Editing a nanobody against a pyruvate:ferredoxin oxidoreductase core domain protein

The target is a bacterial protein containing a pyruvate:ferredoxin oxidoreductase core domain, and the sequence used here may be just one domain of it. The binder is a 117-residue nanobody.

Target sequence: MDLGKEKGRVAVVGWGSTYGAIHQAVKELVADGAPAAHIHVRYLNPFPRNLGELLKGFDHVLVPEMNAGQLVTILRSTFLIPAEGLSKVTGKPFKSAEIVDAVRARLESR

Starting nanobody: QVQLVESGGGLVQSGDSLRLSCTASGRDFSSYDMGWYRQAPGKRRELVADILTDGLTIYADSVKGRFTISRDNTKDTVYLQMNSLKPEDTAVYYCNAFLNLRALIYWGKGTQVTVSS

Here is the predicted structure of the unmutated complex.
Amino acid sequence: MDLGKEKGRVAVVGWGSTYGAIHQAVKELVADGAPAAHIHVRYLNPFPRNLGELLKGFDHVLVPEMNAGQLVTILRSTFLIPAEGLSKVTGKPFKSAEIVDAVRARLESR
Amino acid sequence: QVQLVESGGGLVQSGDSLRLSCTASGRDFSSYDMGWYRQAPGKRRELVADILTDGLTIYADSVKGRFTISRDNTKDTVYLQMNSLKPEDTAVYYCNAFLNLRALIYWGKGTQVTVSS
């Protein structure tokens, strides 16, 4: 089967403590037939080889963060992609449902 | 394509242990993130545990400290050791195999676990 769909694919990119919530959300989305993928970044310098080309293959790049947008800013400037931040600076961890809802909103917009 | 066959379910008493197994058919087992979900009647399917290709494990809060997921890539098998079982753990347990970057997920048919008080 093809790696991802050419249309409507959403990459959910995270680092650090968001791993579990993103992983659970993406598996739920894929189980429901939605074209989502989880990309976890362990290192910011250097980035994994071909990360930029991988991300450019998605229609949307969503970045849930427990800060005000550190990773999304780096991705935008490094790869010149229109990554979208989903910042949660409330001191509470992301729930997988919040990530599921955000991904579905992007899938519906196109 | 991957077929998944679960085994090891059954009826047990509160406080007992069970070990579930899930054997995958097909090649490239080591390339899949493997996991266990469960679904009780009238409830949504929920994650129990995942074990990724690099060995990282993820557990639902309700099972942390009681359940242990492991995998044996030489036997194409993933295991769920369930200790200190509670009636709330009663559900059909489903094995899954997930290829994240390809958005592919495969499910087993499930094995029933029933925990009496």

The site on the target covers a helix face from Y19 to D32, strand residues R9 and A36 to I39, loop residues P35, R42 and F58, and R104 on another helix. Numbering is sequential along each chain and follows no antibody scheme.

Plausible as they may look, all structures and binding effects here are computed, and none is measured. Each step edits the parent, meaning the best design so far, and is compared with it. The starting nanobody has no reliable placement on the target.

Step 1. When D50S/N100R goes into the binder, predicted affinity for the target falls. The edits remove a negative charge from CDR2 and put a long, positive side chain in place of a small amide in CDR3. Neither parent nor variant docks convincingly, so there are no contacts to explain the drop. The starting design remains the parent.

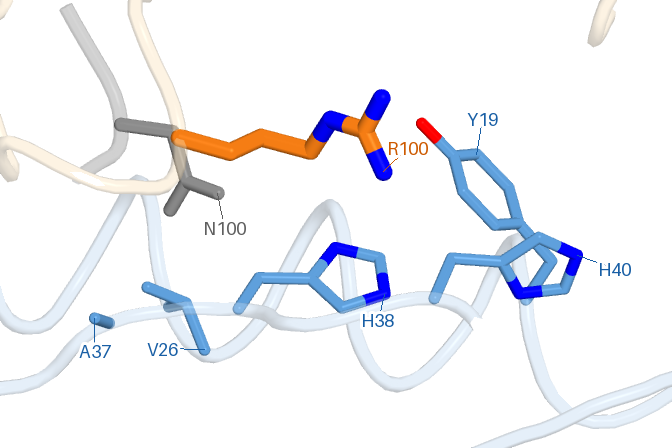
N100R near target Y19, V26, A37, H38 and H40, with the old side chain gray, the new one orange and target residues blue, as in all close-ups. Throughout, dashed lines are the polar contacts of just the one model drawn; only those that persist from model to model count as bonds in the text.

Step 2. With L56R in CDR2, binding to the target rises, per model. A defined pose now appears, with the new arginine lying against target Y19. Arginine's flat, charged end suits an aromatic ring, which may be what settles the loop. The gain comes despite a nearby positive charge on target R42. L56R is carried forward.

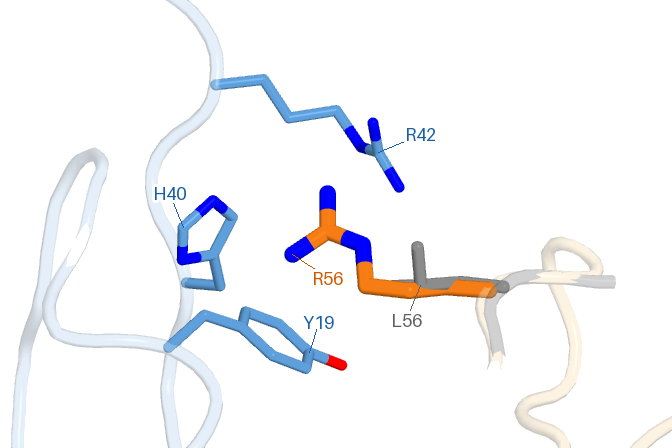
L56R with target Y19, H40 and R42.

Step 3. The F98L variant should bind about as well as the parent. In CDR3, F98 rests on K27 and V30 of the target helix. The smaller leucine keeps V30 and lets go of K27, while binder A103 picks up target P35. That exchange may explain why the ring can be spared in this parent. With no clear gain, F98 stays.

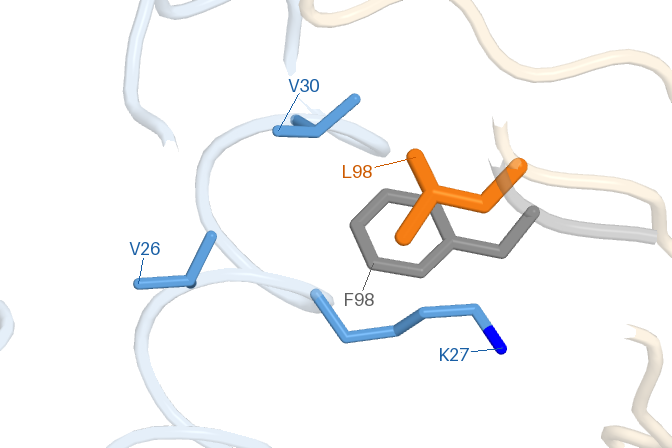
F98L with target V26, K27 and V30.

Step 4. Putting in L52R/L101I makes predicted affinity fall sharply. In the parent, L52 of CDR2 sits against target Y19 and H23, and L101 of CDR3 touches target L3. The variant has no dependable pose. One edit brings charge to a nonpolar contact, and the other moves a side-chain branch next to the loop backbone. Either could be responsible, and neither is kept.

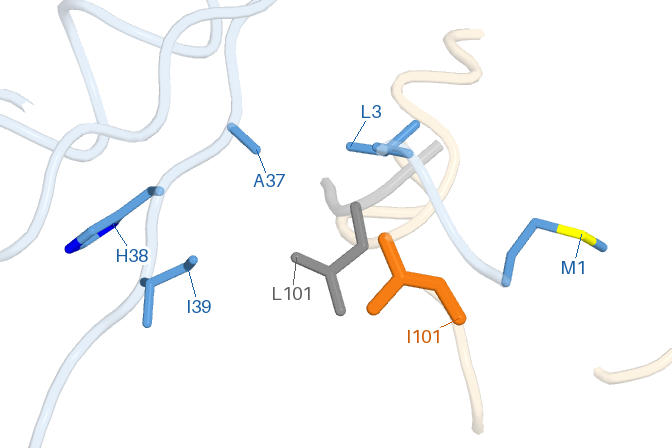
L101I overlaid on the parent's pose, with target M1, L3, A37, H38 and I39.

Step 5. With R56I, binding drops, per model. Isoleucine removes the like-charge pairing with target R42, but it also replaces the side chain that lies on target Y19, and the pose becomes uncertain. Leucine at this position gave no settled pose either. This suggests that greasiness alone is not enough, and that arginine's reach or its charged end matters. R56 stays.

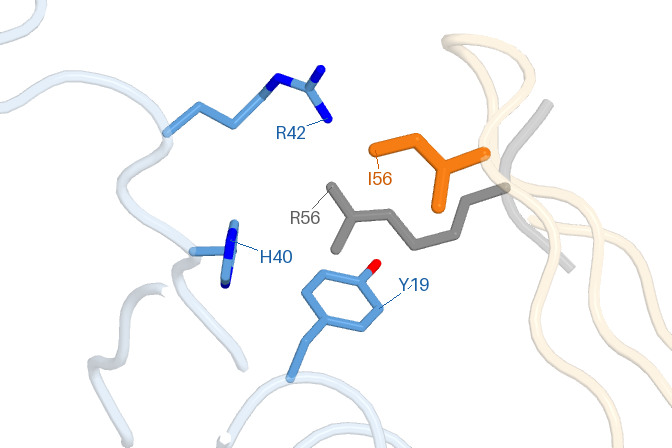
R56I with target Y19, H40 and R42.

Step 6. The I58L/A103F variant should bind more tightly than the parent. In CDR2, L58 keeps isoleucine's contacts with target Y19 and H23 and adds G20. In CDR3, A103 touches only target V30, whereas F103 spreads over target L3, R9, P35, A36, A37 and F58. Binder framework residue R44 also gains a salt bridge to target E28. A broad ring covering this mostly nonpolar patch is a plausible source of the gain, though this step cannot separate the edits. Both are carried forward.

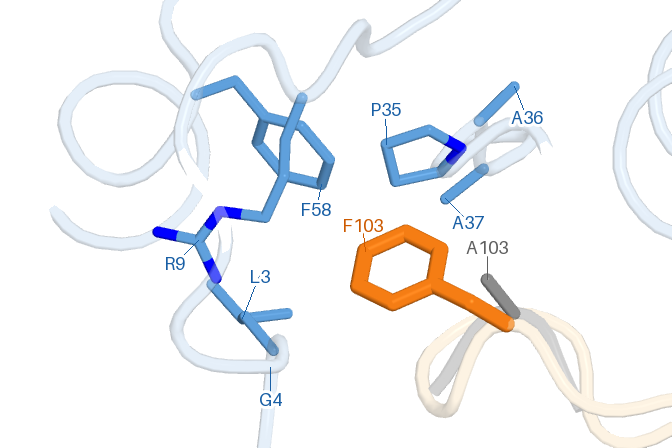
A103F with target L3, R9, P35, A36, A37 and F58.

Step 7. When D33N/F98D goes in, predicted affinity falls steeply. D33 of CDR1 only grazes target H23, while F98 now covers target H23, K27 and V30. The variant cannot be placed with confidence. Aspartate might seem a good partner for K27, but it likely cannot replace a ring lying along the lysine's carbon chain and the neighboring valine. D33N may contribute too, and both edits are dropped.

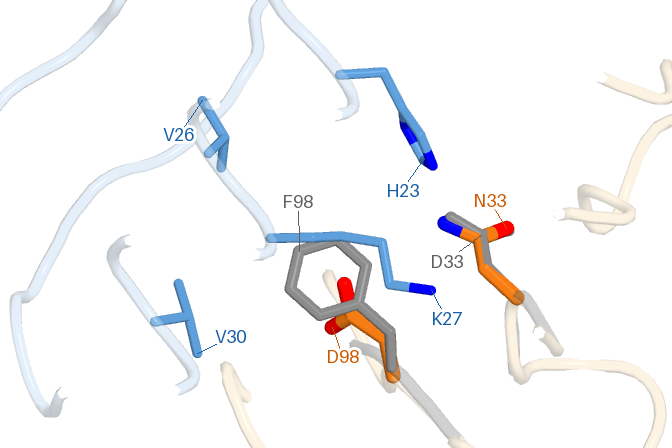
F98D and D33N overlaid on the parent's pose, with target H23, V26, K27 and V30.

Step 8. With F98I alone, binding drops sharply, per model. The ring's contacts with target H23, K27 and V30 give way to an uncertain pose, even though isoleucine is hydrophobic. Leucine was tolerated in step 3, so a ring is not always required. Isoleucine's branch next to the backbone may fit poorly, or the present parent may depend more on the ring than the earlier one did. F98 stays.

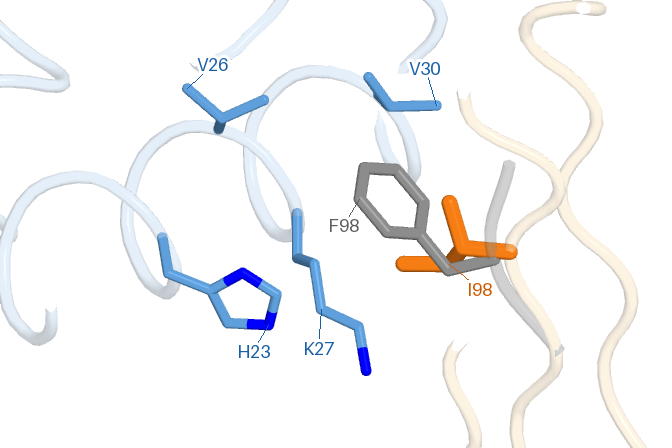
F98I overlaid on the parent's pose, with target H23, V26, K27 and V30.

Step 9. The F98S variant should bind far less tightly than the parent. Again no reliable pose emerges. Serine is small and polar, and it probably leaves bare the stretch of target helix from H23 to V30 that phenylalanine covers. The parent is unchanged.

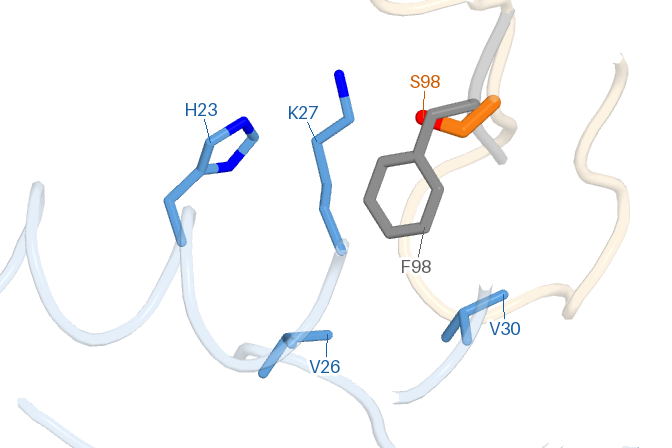
F98S overlaid on the parent's pose, with target H23, V26, K27 and V30.

Step 10. Putting F103I into the binder lowers predicted affinity by a large margin. F103 reaches from target P35, A36 and A37 across to L3, R9 and F58, whereas the isoleucine variant has no settled placement. A shorter, branched side chain apparently cannot span the same surface, although it is just as nonpolar. F103 stays.

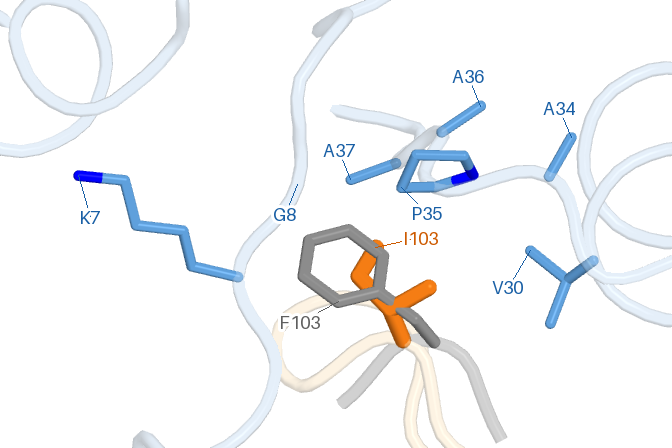
F103I with target K7, G8, V30, P35, A36 and A37.

Step 11. With F103T/I105V, binding drops steeply, per model. Both edits shrink CDR3 side chains: the ring on the patch around target P35, and the isoleucine resting on target V30 and A31. The docking becomes unreliable. Given step 10, losing the ring could account for this, so the cost of I105V is unknown. Neither edit is kept.

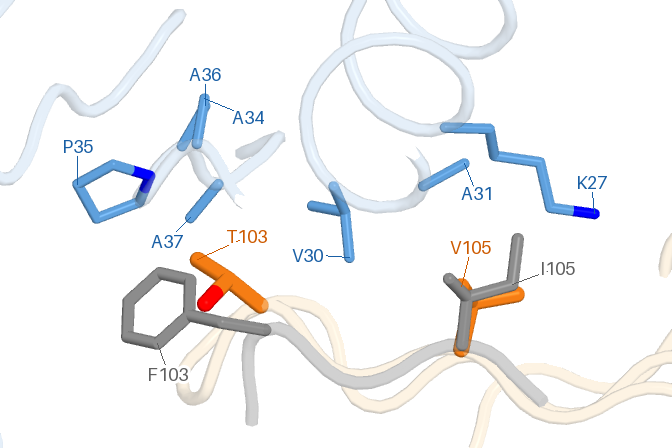
F103T and I105V with target K27, V30, A31, P35, A36 and A37.

Step 12. The L52F/R102K variant should bind less tightly than the parent. F52 touches the same target residues as leucine, Y19 and H23. In CDR3, R102 forms a salt bridge with target D2, but lysine finds no lasting partner despite having the same charge. Elsewhere, binder D50 loses its packing on target K27 and binder L58 loses target H23, while binder I105 gains target K27. The cost may come from the lost salt bridge, from the larger ring displacing its CDR2 neighbors, or from both. The parent stands.

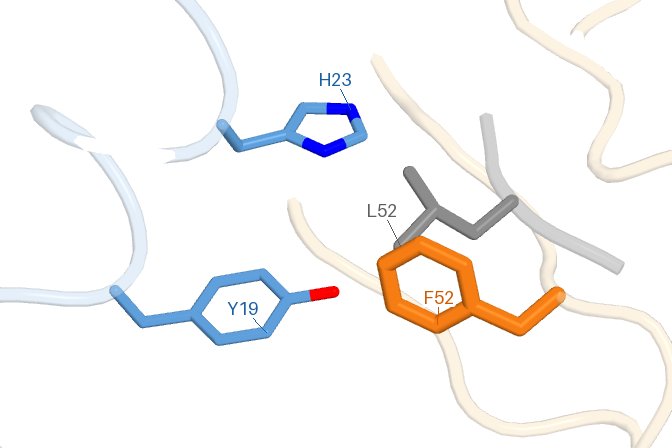
L52F with target Y19 and H23.

Step 13. When F103P goes in, predicted affinity falls sharply, and the pose is no longer trustworthy. Proline's small ring folds back onto its own backbone, so it is unlikely to reach toward target R9 and F58 as phenylalanine does. It may also distort CDR3. The edit is dropped.

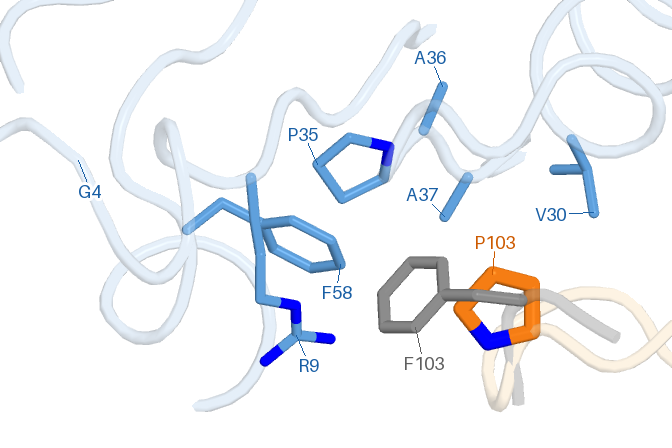
F103P with target R9, V30, P35, A36, A37 and F58.

Step 14. With F103G, binding drops by a large margin, per model. This variant does keep a pose, which shows what is missing. Glycine only brushes target V30, all of the ring's contacts are gone, and the salt bridge from binder R44 to target E28 is lost too. Together with the isoleucine and proline results, this points to the large aromatic side chain as an anchor for this parent. F103 stays.

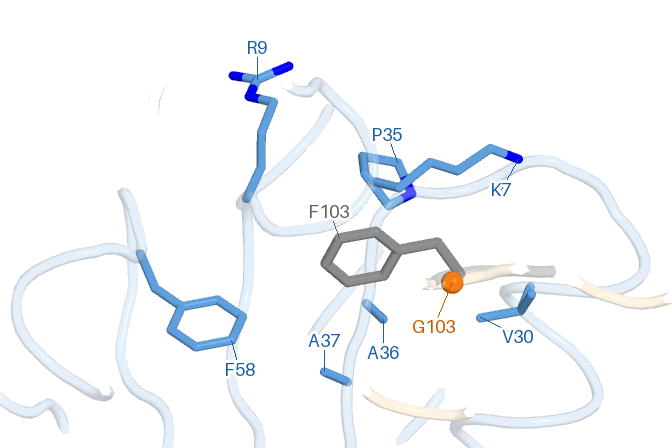
F103G with target R9, V30, P35, A36, A37 and F58.

Step 15. The N96D/F98Y variant should bind more tightly than the parent. In CDR3, the hydrogen bond from N96 to target K27 becomes a salt bridge from D96, with little change in side-chain size. Y98 keeps the ring's contacts with target H23, K27 and V30, and binder I105 also comes to rest on target K27. Unlike the aspartate in step 7, this one adds a charge partner for the lysine while leaving an aromatic ring in place. That is a likely reason for the gain, but neither edit is tested alone. Both are carried forward.

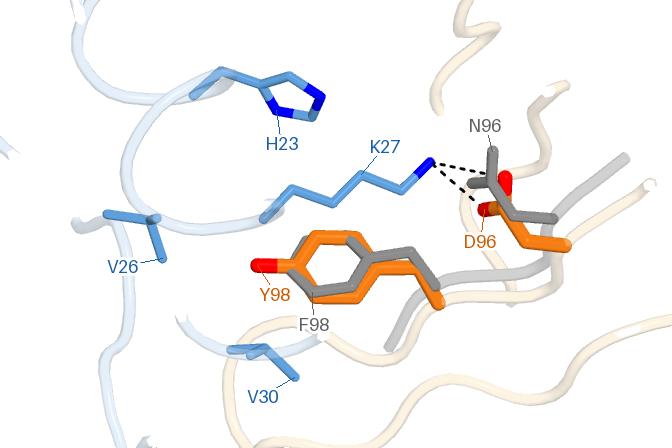
F98Y and N96D with target H23, V26, K27 and V30.

Step 16. Putting in N100Q/I105L makes predicted affinity fall steeply. In the parent, N100 sits against target A37 and H38 and hydrogen-bonds to the H38 backbone, while I105 lies on target K27, V30 and A31. Both edits are conservative, yet the variant has no dependable pose. Glutamine's extra length may misplace the amide, or leucine's different branching may fit the helix poorly. Neither edit is kept.

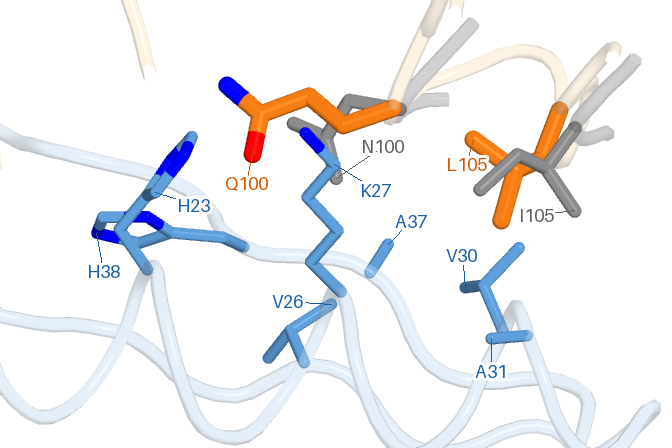
N100Q and I105L with target K27, V30, A31, A37 and H38.

The best design overall comes from step 15 and carries L56R/I58L/N96D/F98Y/A103F. It is predicted to bind far better than the starting nanobody, with moderate confidence in the modelled interface.

Final nanobody: QVQLVESGGGLVQSGDSLRLSCTASGRDFSSYDMGWYRQAPGKRRELVADILTDGRTLYADSVKGRFTISRDNTKDTVYLQMNSLKPEDTAVYYCDAYLNLRFLIYWGKGTQVTVSS

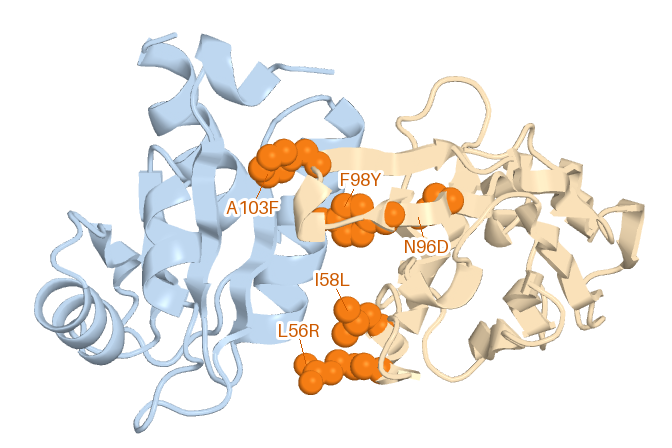
The whole final complex, with the target pale blue, the binder pale orange and side chains that differ from the start as orange spheres.

The predictions favor a binder that covers the target helix and the patch beside it with well-fitted side chains. The best-supported choice is phenylalanine at binder position 103, over target R9, P35, A36, A37 and F58. Position 98 favors an aromatic ring along target H23, K27 and V30, although leucine sufficed in an earlier parent. Target K27 is a hub in the final model, where binder D50 and D96 pair with its charge and binder Y37, Y98 and I105 lie against it.

At the Y19 end of the target helix, the predictions favor arginine at binder position 56 over leucine or isoleucine. Binder L52 and L58 cover target H23, and binder D54 pairs with target R42. At the other end, framework R44 and R45 pair with target D32, and binder I105 and W107 rest on target A31. Binder N100 holds the target strand through the H38 backbone. Apart from R56, these roles rest on modelled contacts or combined edits, so they are less certain.

The predictions argue against smaller, nonaromatic replacements for F103 and against isoleucine or serine at binder position 98. They also give reason for caution with swaps that look harmless, since N100Q/I105L and L52F/R102K both lower computed binding. Here, matching a side chain's shape and reach appears to matter as much as matching its chemical class.